# Mutating a helical minibinder against an MBL fold metallo-hydrolase

The surface this binder covers is a mostly helical patch on an MBL fold metallo-hydrolase from Actinomycetes. An isoleucine and a phenylalanine lie among small alanines and glycines, with several acidic side chains nearby and an arginine on a neighbouring loop. The binder is a 65-residue pair of helices.

Target sequence: MDLVRTKGVFALDGQSFDVENNIWLVGDDREVLVIDAAHDAGPIIEGIDERRVVAIVCTHGHNDHINAALDVHGFVGQVPIALHDDDRMLWSQIYVARGPDMPLRDGQTFEVAGARLRVIHTPGHSPGGVCLYLESEGVLFSGDTLFKGGPGATGRSFSDFPTIIESIRTKLATDGPRPQFFLLPHRPQQ

Starting binder: MEELIKKTEELIKYFEKKLEKWKEKLEKGEDVELAKKKIEFYKGVIKKLKKKLEEYKKELEEENQ

Folding the sequences together gives this model.
Amino acid sequence: MDLVRTKGVFALDGQSFDVENNIWLVGDDREVLVIDAAHDAGPIIEGIDERRVVAIVCTHGHNDHINAALDVHGFVGQVPIALHDDDRMLWSQIYVARGPDMPLRDGQTFEVAGARLRVIHTPGHSPGGVCLYLESEGVLFSGDTLFKGGPGATGRSFSDFPTIIESIRTKLATDGPRPQFFLLPHRPQQ
Amino acid sequence: MEELIKKTEELIKYFEKKLEKWKEKLEKGEDVELAKKKIEFYKGVIKKLKKKLEEYKKELEEENQ
């Protein structure tokens, strides 16, 4: 499991912020799944190295989680770009000519290097926000749903605080998987 | 399509700079075995990106017909 960090701009609702994003490469020395291809495809392609990409998965549709997805896809070729359909309007703010190839669904799984990643639909930060749970390791790729200090931000377009709290309570804390780690898409601010 | 062409051109420039950096390291005798591997990797990436760029340009011409 490898981490690529890229810098860029988060932009929504006429505002923009300098950010640094974590791109997770989950797999082994032969194949890899890419989580949240952000900002610069160059470092991501370099991190993939000569491995086969099985999928490009987006935890949600904000620009800083998708804005390198088409560039990486163009380089690696015939792999799906996966995003939950409830975030297609966010995707469409960034990409006009091409949509994602595969809708994410709650309970859907991805196989990579003999490991299984399970999709958990956790709306609130965005309507189509998902987490990816690597069951064999007890690792959660939480997107912007859950951070060490609490739930991800709400108050922007298409977000909802009661909804994110319900997602965390029912799917992650009470009735869902019990992960040992939370792997964040962003470098923590101090 | 034009956005994808622009991004591919930027990627080629990105990897061309990386290639030159490692060629300089090899010339100086620094990290020689790693430099040889990096040079081979970047040459392969650049070749693939140039091929993709030509495919995108062809697709753009077809869209404008």
């Amino acid at each position: 499991m490898d981490l690529v960090r890229t810098k860029g701009v988060f932009a929504l609702d006429g505002q923009s912020f300098d950010v640094e994003n974590n791109i997770w490469l989950v797999g082994d020395d032969r194949e890899v799944l890419v989580i949240d291809a952000a900002h610069d495809a160059g470092p991501i392609i370099e991190g993939i190295d000569e491995r086969r990409v099985v999928a490009i998965v987006c935890t949600h549709g904000h620009n800083d989680h998708i804005n390198a997805a088409l560039d990486v896809h163009g380089f690696v070729g015939q792999v799906p770009i996966a995003l939950h359909d409830d975030d297609r309007m966010l995707w469409s703010q960034i990409y006009v000519a091409r949509g994602p190839d595969m809708p994410l669904r709650d309970g859907q799984t991805f196989e990579v290097a003999g490991a299984r990643l399970r999709v958990i639909h956790t709306p609130g930060h965005s309507p189509g926000g998902v987490c990816l749970y690597l069951e064999s390791e007890g690792v959660l790729f939480s997107g912007d749903t859950l951070f060490k200090g609490g739930p991800g931000a709400t108050g922007r377009s298409f977000s909802d605080f009661p909804t994110i709290i319900e997602s965390i309570r029912t799917k992650l804390a009470t009735d869902g998987p019990r992960p040992q780690f939370f792997l964040l898409p962003h470098r923590p601010q101090q | 399509m034009e956005e994808l062409i622009k991004k591919t051109e930027e990627l080629i420039k990105y990897f061309e700079k990386k290639l030159e950096k490692w060629k300089e390291k090899l010339e100086k005798g620094e990290d020689v075995e790693l430099a040889k591997k990096k040079i081979e990797f970047y040459k392969g990436v650049i070749k693939k990106l140039k091929k993709k760029l030509e495919e995108y340009k062809k697709e753009l011409e077809e869209e404008n017909q």

On the binder's first helix, K7 meets target D71, while L11, Y14 and F15 cover target A41, G42, P43 and I45. On the second, F41 lies against target E46, D49 and E50, and V45, K48 and L49 gather around target F75. The binder's Y14, K18 and Y42 all make polar contacts with target E46.

Every structure and every effect on binding here is a computed best guess, and none has been measured. Each mutant is compared with the parent, meaning the best design so far, and residues belong to the binder unless marked as the target's.

## K7E, Y14E, K38Y and K48W

Checked in silico, the K7E, Y14E, K38Y and K48W mutant looks like a major downgrade. It has no reliable placement on the target, so we can reason only from the parent. There K7 touches target D71 and Y14 hydrogen-bonds to target E46, so the new glutamates plausibly set acid against acid. K48W also removes the amine that bonds to the backbone of target F75, while K38 has no steady contact to lose.

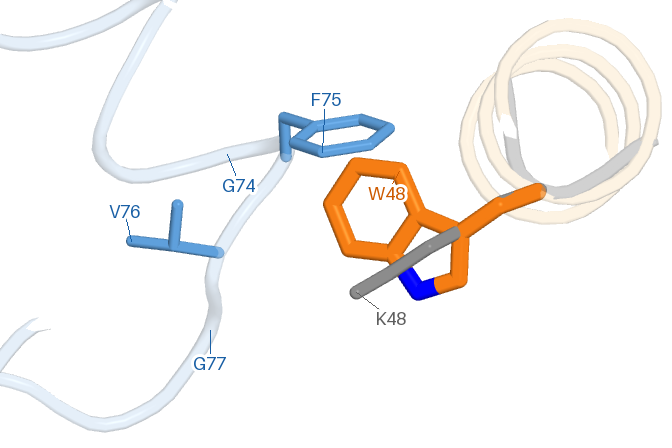
K48W laid onto the parent's pose near target G74, F75, V76 and G77, with the old side chain gray, the new one orange and target residues blue. Dashes in these pictures mark polar contacts in a single prediction; the description keeps to bonds found in a majority of the models.

## Y42N, V45L, L49I and K52Q

For the Y42N, V45L, L49I and K52Q mutant, we'd expect much weaker binding than the parent's. No convincing complex emerges. Asparagine may be too short to replace the Y42 hydrogen bond to target E46, and the mutations at 45 and 49, though still hydrophobic, reshape the surface against target F75. K52 only grazes target G74 in the parent.

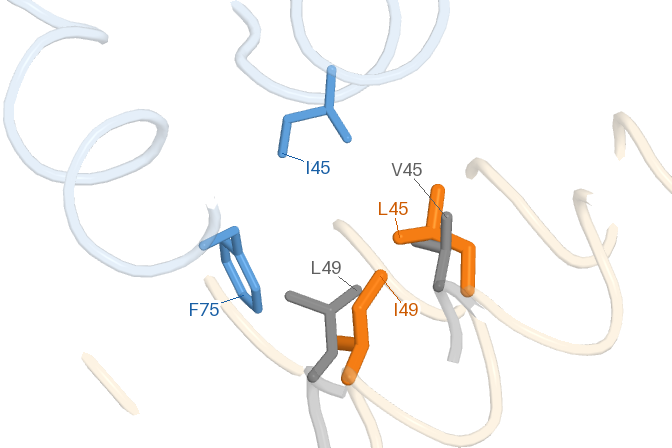
V45L and L49I beside target I45 and F75.

## F41W, K48R and E61A

With F41W, K48R and E61A, the binder is predicted to grip the target better. W41 keeps the phenylalanine's contacts with target E46, D49 and E50, and its larger ring also reaches target I45. R48 holds target F75 as the lysine does, and position 61 stays off the interface.

Elsewhere, L4 picks up target L70, and packing against target E46 shifts from Y42 to Y14 and F15. The broader indole is an attractive explanation, but it is not tested alone. All three mutations pass into the new parent.

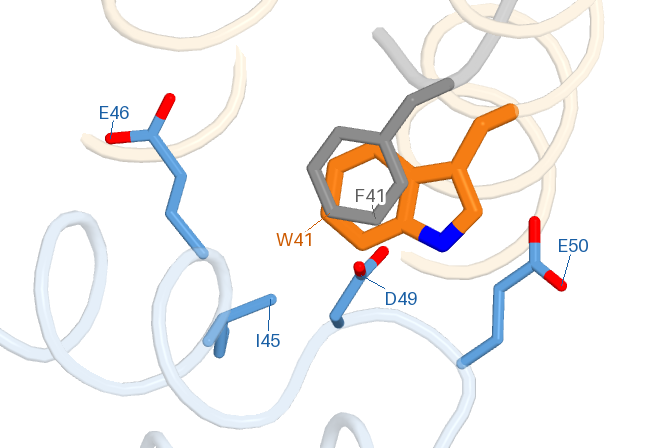
F41W beside target I45, E46, D49 and E50.

## L11F, F15H, R48A and Y56K

In the computed comparison, L11F, F15H, R48A and Y56K together look like a severe setback. The binding mode becomes uncertain. Phenylalanine may crowd the spot where L11 meets target A41, histidine brings polarity to the F15 contact with target I45, and alanine cannot make the R48 hydrogen bond to the backbone of target F75. Y56 only brushes the target in the parent.

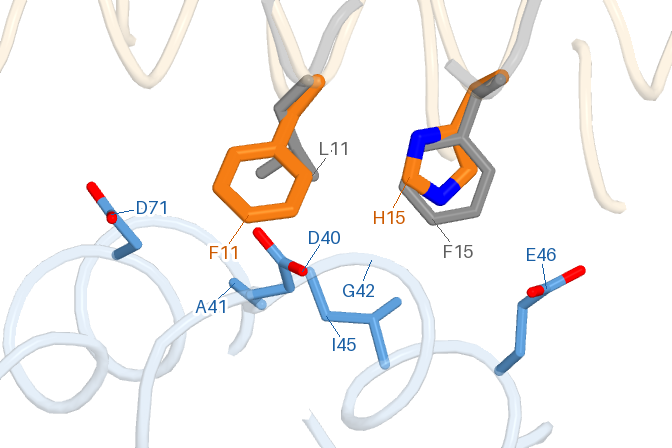
L11F and F15H laid onto the parent's pose, near target A41, G42, I45 and E46.

## E16Q, K23E and K52Q

We'd expect the E16Q, K23E and K52Q mutant to bind on par with the parent. Positions 16 and 23 have no lasting contact before or after, and Q52 rests on target G74 just as K52 now does, so that contact seems not to need a charge. The parent stays.

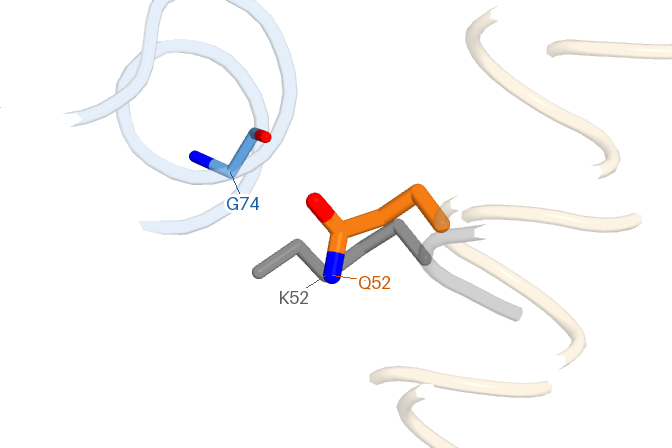
K52Q beside target G74.

## Y14E, K18R, W41F and E59K

With Y14E, K18R, W41F and E59K, the modelled grip is far worse. The mutant finds no dependable pose, and charge may be part of the reason. Y14E puts a carboxylate near target E46, and E59K turns a salt bridge with target R98 into a likely repulsion. W41F also shrinks the ring that reaches target I45, while K18R keeps the charge that pairs with target E46.

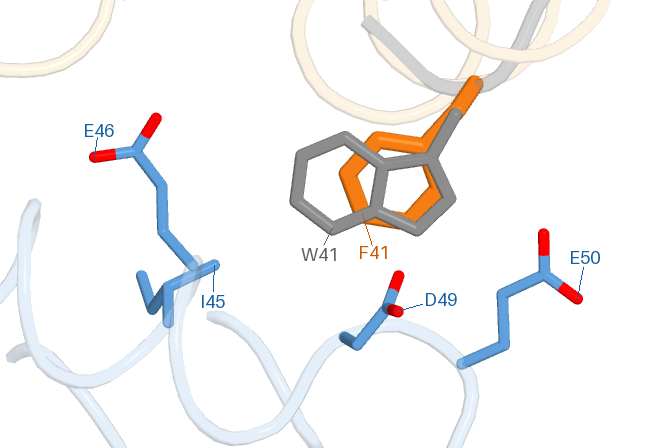
W41F laid onto the parent's pose, with target I45, E46, D49 and E50.

## L4S, K7R, Y14R and F15L

Assessed computationally, the L4S, K7R, Y14R and F15L mutant looks like a large step down. Its position on the target is unresolved. The first helix loses the rings that cover target G42, P43, I45 and E46, along with the leucine against target L70, so lost packing is a reasonable guess. K7R preserves the positive charge beside target D71.

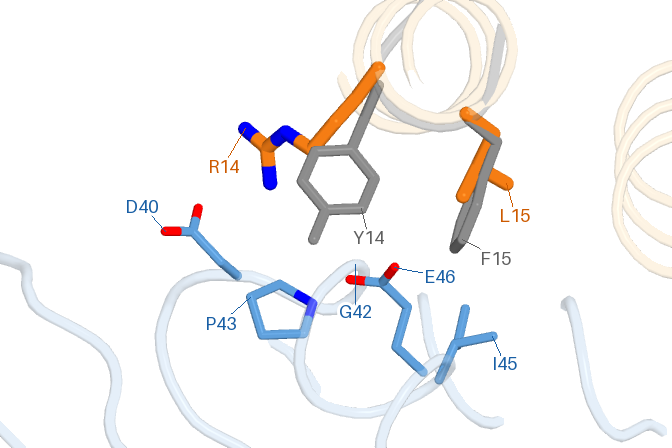
Y14R and F15L laid onto the parent's pose, near target G42, P43, I45 and E46.

## E9K, K23E, L49S and K52Q

For E9K, K23E, L49S and K52Q together, we'd expect stronger binding than the parent's. The mutated sites don't readily explain it: 9 and 23 are off the interface, Q52 still meets target G74, and S49 gives up most of the leucine's contact with target F75.

The gains come elsewhere, as L11 regains target I45 and R48 adds a hydrogen bond to the backbone of target V76. Perhaps a smaller residue at 49 lets the helices settle differently, though its effect is not isolated. This mutant becomes the parent.

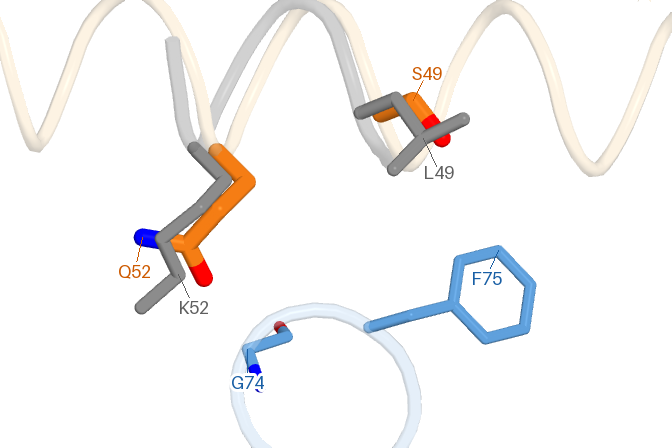
K52Q and L49S beside target G74 and F75.

## K37Y

With K37Y, the binder is predicted to hold the target much less well. K37, on the second helix, has no stable partner, whereas the tyrosine hydrogen-bonds to target D49 and E50, so the contacts alone don't account for the loss. Possibly the lysine offers longer-range attraction to these acids, or the new bonds fail to repay the cost of stripping water from them.

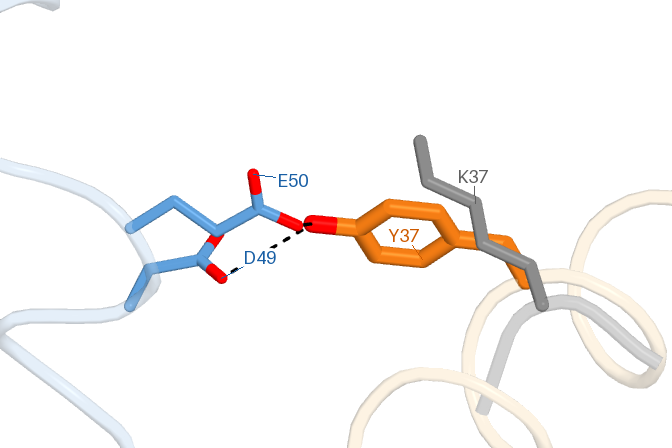
K37Y beside target D49 and E50.

## L11T

Checked in silico, L11T looks like a steep downgrade. Leucine packs against target A41 and I45, but the shorter, more polar threonine only skims them and target G42. A new hydrogen bond from K7 to the backbone of target H39 apparently cannot compensate. Since the mutation comes alone, it is good evidence that position 11 needs hydrophobic reach.

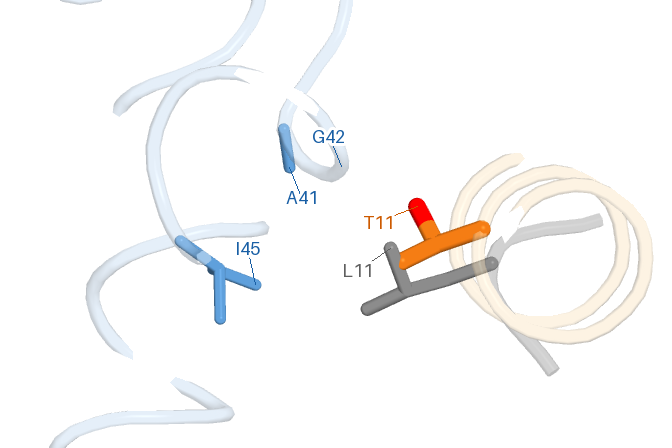
L11T beside target A41, G42 and I45.

## K6R

For K6R, expected binding is level with the parent's. Neither side chain engages the target from this site on the first helix, and the charge is unchanged. The parent keeps its lysine.

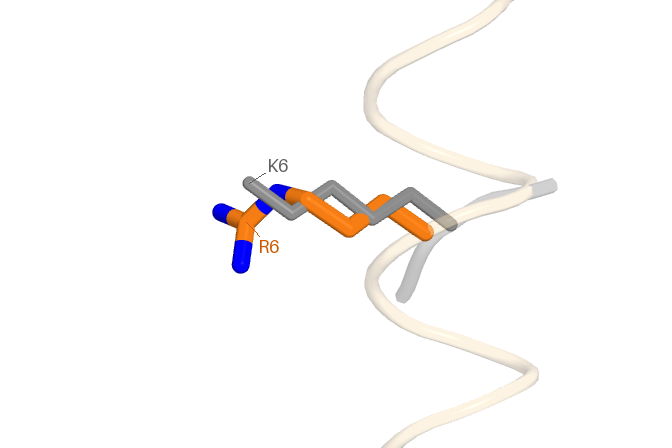
K6R, with no target residue close enough to be drawn.

## V45A

With V45A, the binder grips the target better in the prediction. Alanine still packs against target F75, and F15 now reaches that ring too. Trimming the branched valine probably makes room for both helices to close around it, and alanine also suits a helix better. A45 is carried forward in the new parent.

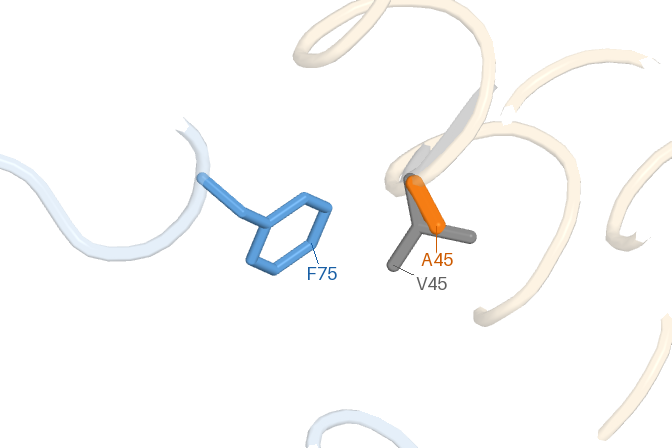
V45A beside target F75.

## L11Y, F15M and R48F

By computation, the L11Y, F15M and R48F mutant looks like a much poorer binder. No trustworthy pose is found. Tyrosine may be too bulky where L11 fits against target A41 and I45, methionine removes the ring that meets target I45 and F75, and a phenylalanine side chain cannot donate hydrogen bonds to the backbone of target F75 and V76.

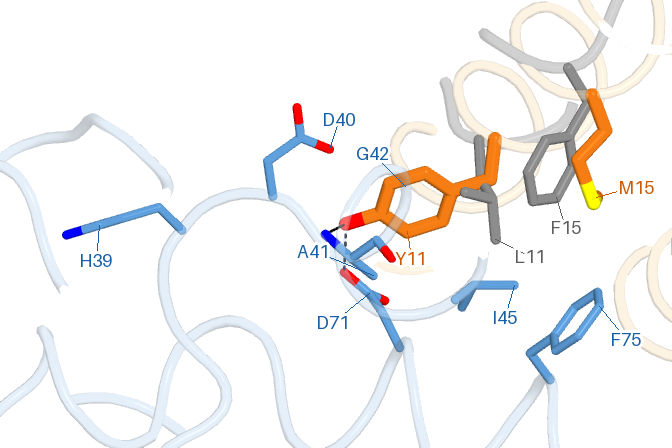
L11Y and F15M near target A41, G42, I45 and F75.

## K37Y in the A45 background

For K37Y on this parent, we'd expect far weaker binding. The lysine still has no steady contact, and this time the tyrosine mutant cannot be placed with confidence. The repeat suggests that K37 contributes something that direct contacts miss, or that tyrosine fits poorly here.

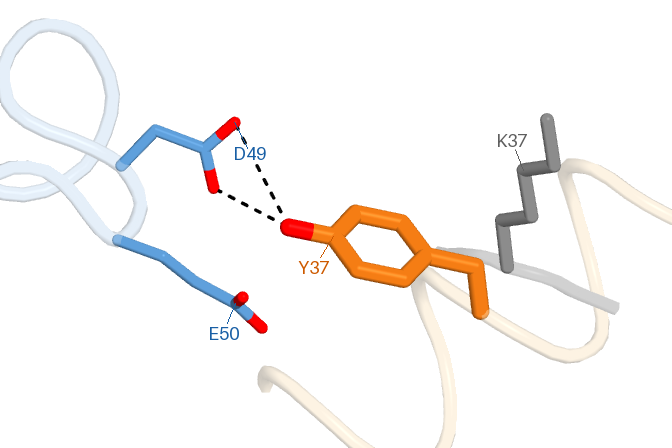
K37Y with target D49 and E50.

## L4A, L11N, A45K and R48T

With L4A, L11N, A45K and R48T, the predicted hold on the target is much worse. The complex is poorly defined. Alanine shortens the reach to target L70, asparagine brings an amide to target A41 and I45, lysine puts a long charged chain against target F75, and threonine is probably too short for the backbone bonds of R48. Any of these could contribute.

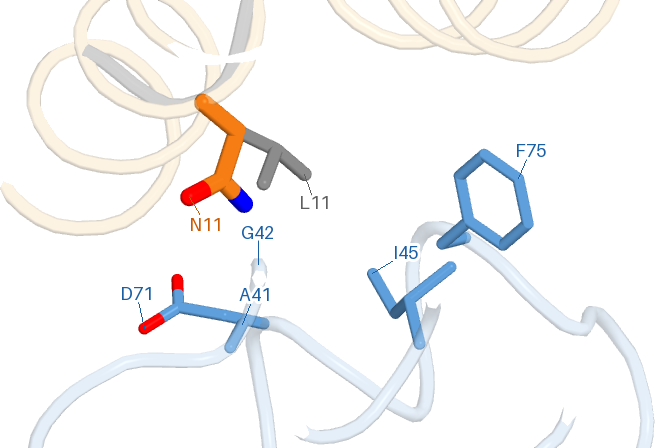
L11N laid onto the parent's pose, near target A41, G42 and I45.

## R48K, Q52Y and E59S

Modelled together, R48K, Q52Y and E59S look like a substantial downgrade. K48 keeps the hydrogen bond to the backbone of target F75 but loses the one to target V76, and S59 gives up the salt bridge to target R98. Y52 extends its packing from target G74 to target F75, which apparently does not make up for the polar losses and may carry a cost of its own.

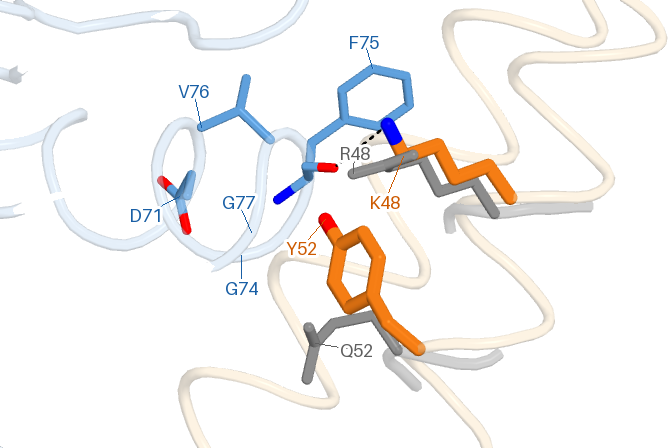
R48K and Q52Y near target G74, F75 and V76.

## K7R, E23K, D31E and A61E

We'd expect the K7R, E23K, D31E and A61E mutant to bind about as well as the parent. R7 keeps the packing against target D71, forms a salt bridge with it, and hydrogen-bonds to the backbone of target H39 and N67. The other sites stay clear of the target. The contacts don't tell us why this richer network brings no net gain, and the mutations are not kept.

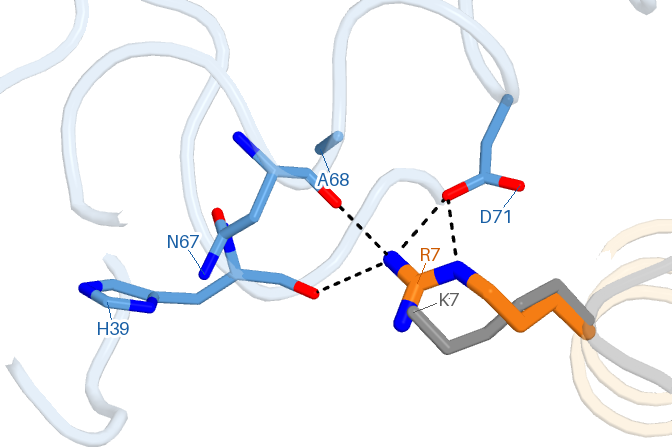
K7R beside target H39, N67, A68 and D71.

## L34K

With L34K, the computed grip is about the same. Neither leucine nor lysine makes a lasting contact from this position early in the second helix, and the parent stands.

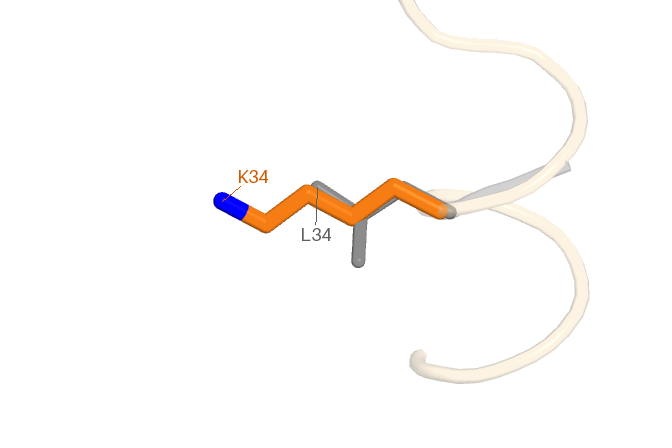
L34K, with no target residue near enough to show.

## The design with E9K, K23E, F41W, V45A, K48R, L49S, K52Q and E61A

The best design overall is the parent established by V45A. It is predicted to bind far better than the starting binder, and its interface is modelled with confidence.

Final binder: MEELIKKTKELIKYFEKKLEKWEEKLEKGEDVELAKKKIEWYKGAIKRSKKQLEEYKKELAEENQ

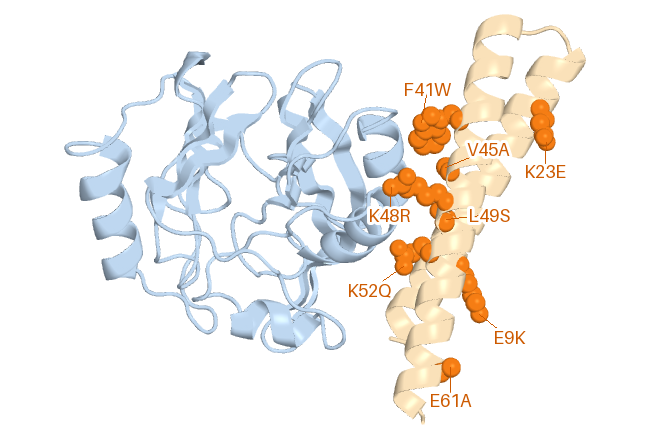
The whole final complex, with the target pale blue, the binder pale orange and the side chains that differ from the start as orange spheres.

## What this target wants from a binder

The predictions favor a closely fitted hydrophobic centre over target A41, I45 and F75. Single mutations give the clearest support, for leucine over threonine at binder position 11 and alanine over valine at 45. F15 spans target I45 and F75, and W41 stretches from target I45 to target D49 and E50. Aromatic rings seem to suit both sites and a small residue is accepted at 49, though this evidence comes from combined mutations.

Around that centre, the favored designs offer Y14, K18 and Y42 to target E46, an arginine at 48 to the backbone of target F75 and V76, a basic residue at 7 to target D71, and a glutamate at 59 to target R98. Positions such as 6, 23 and 34 tolerate the substitutions tried.

The predictions argue against tyrosine in place of K37 and, less directly, against acids facing the target's acids, bulky rings at 11 and polar replacements at 11 or 15. Extra hydrogen bonds alone are no assurance of better predicted binding here, and a smaller side chain can help when it lets its neighbours pack.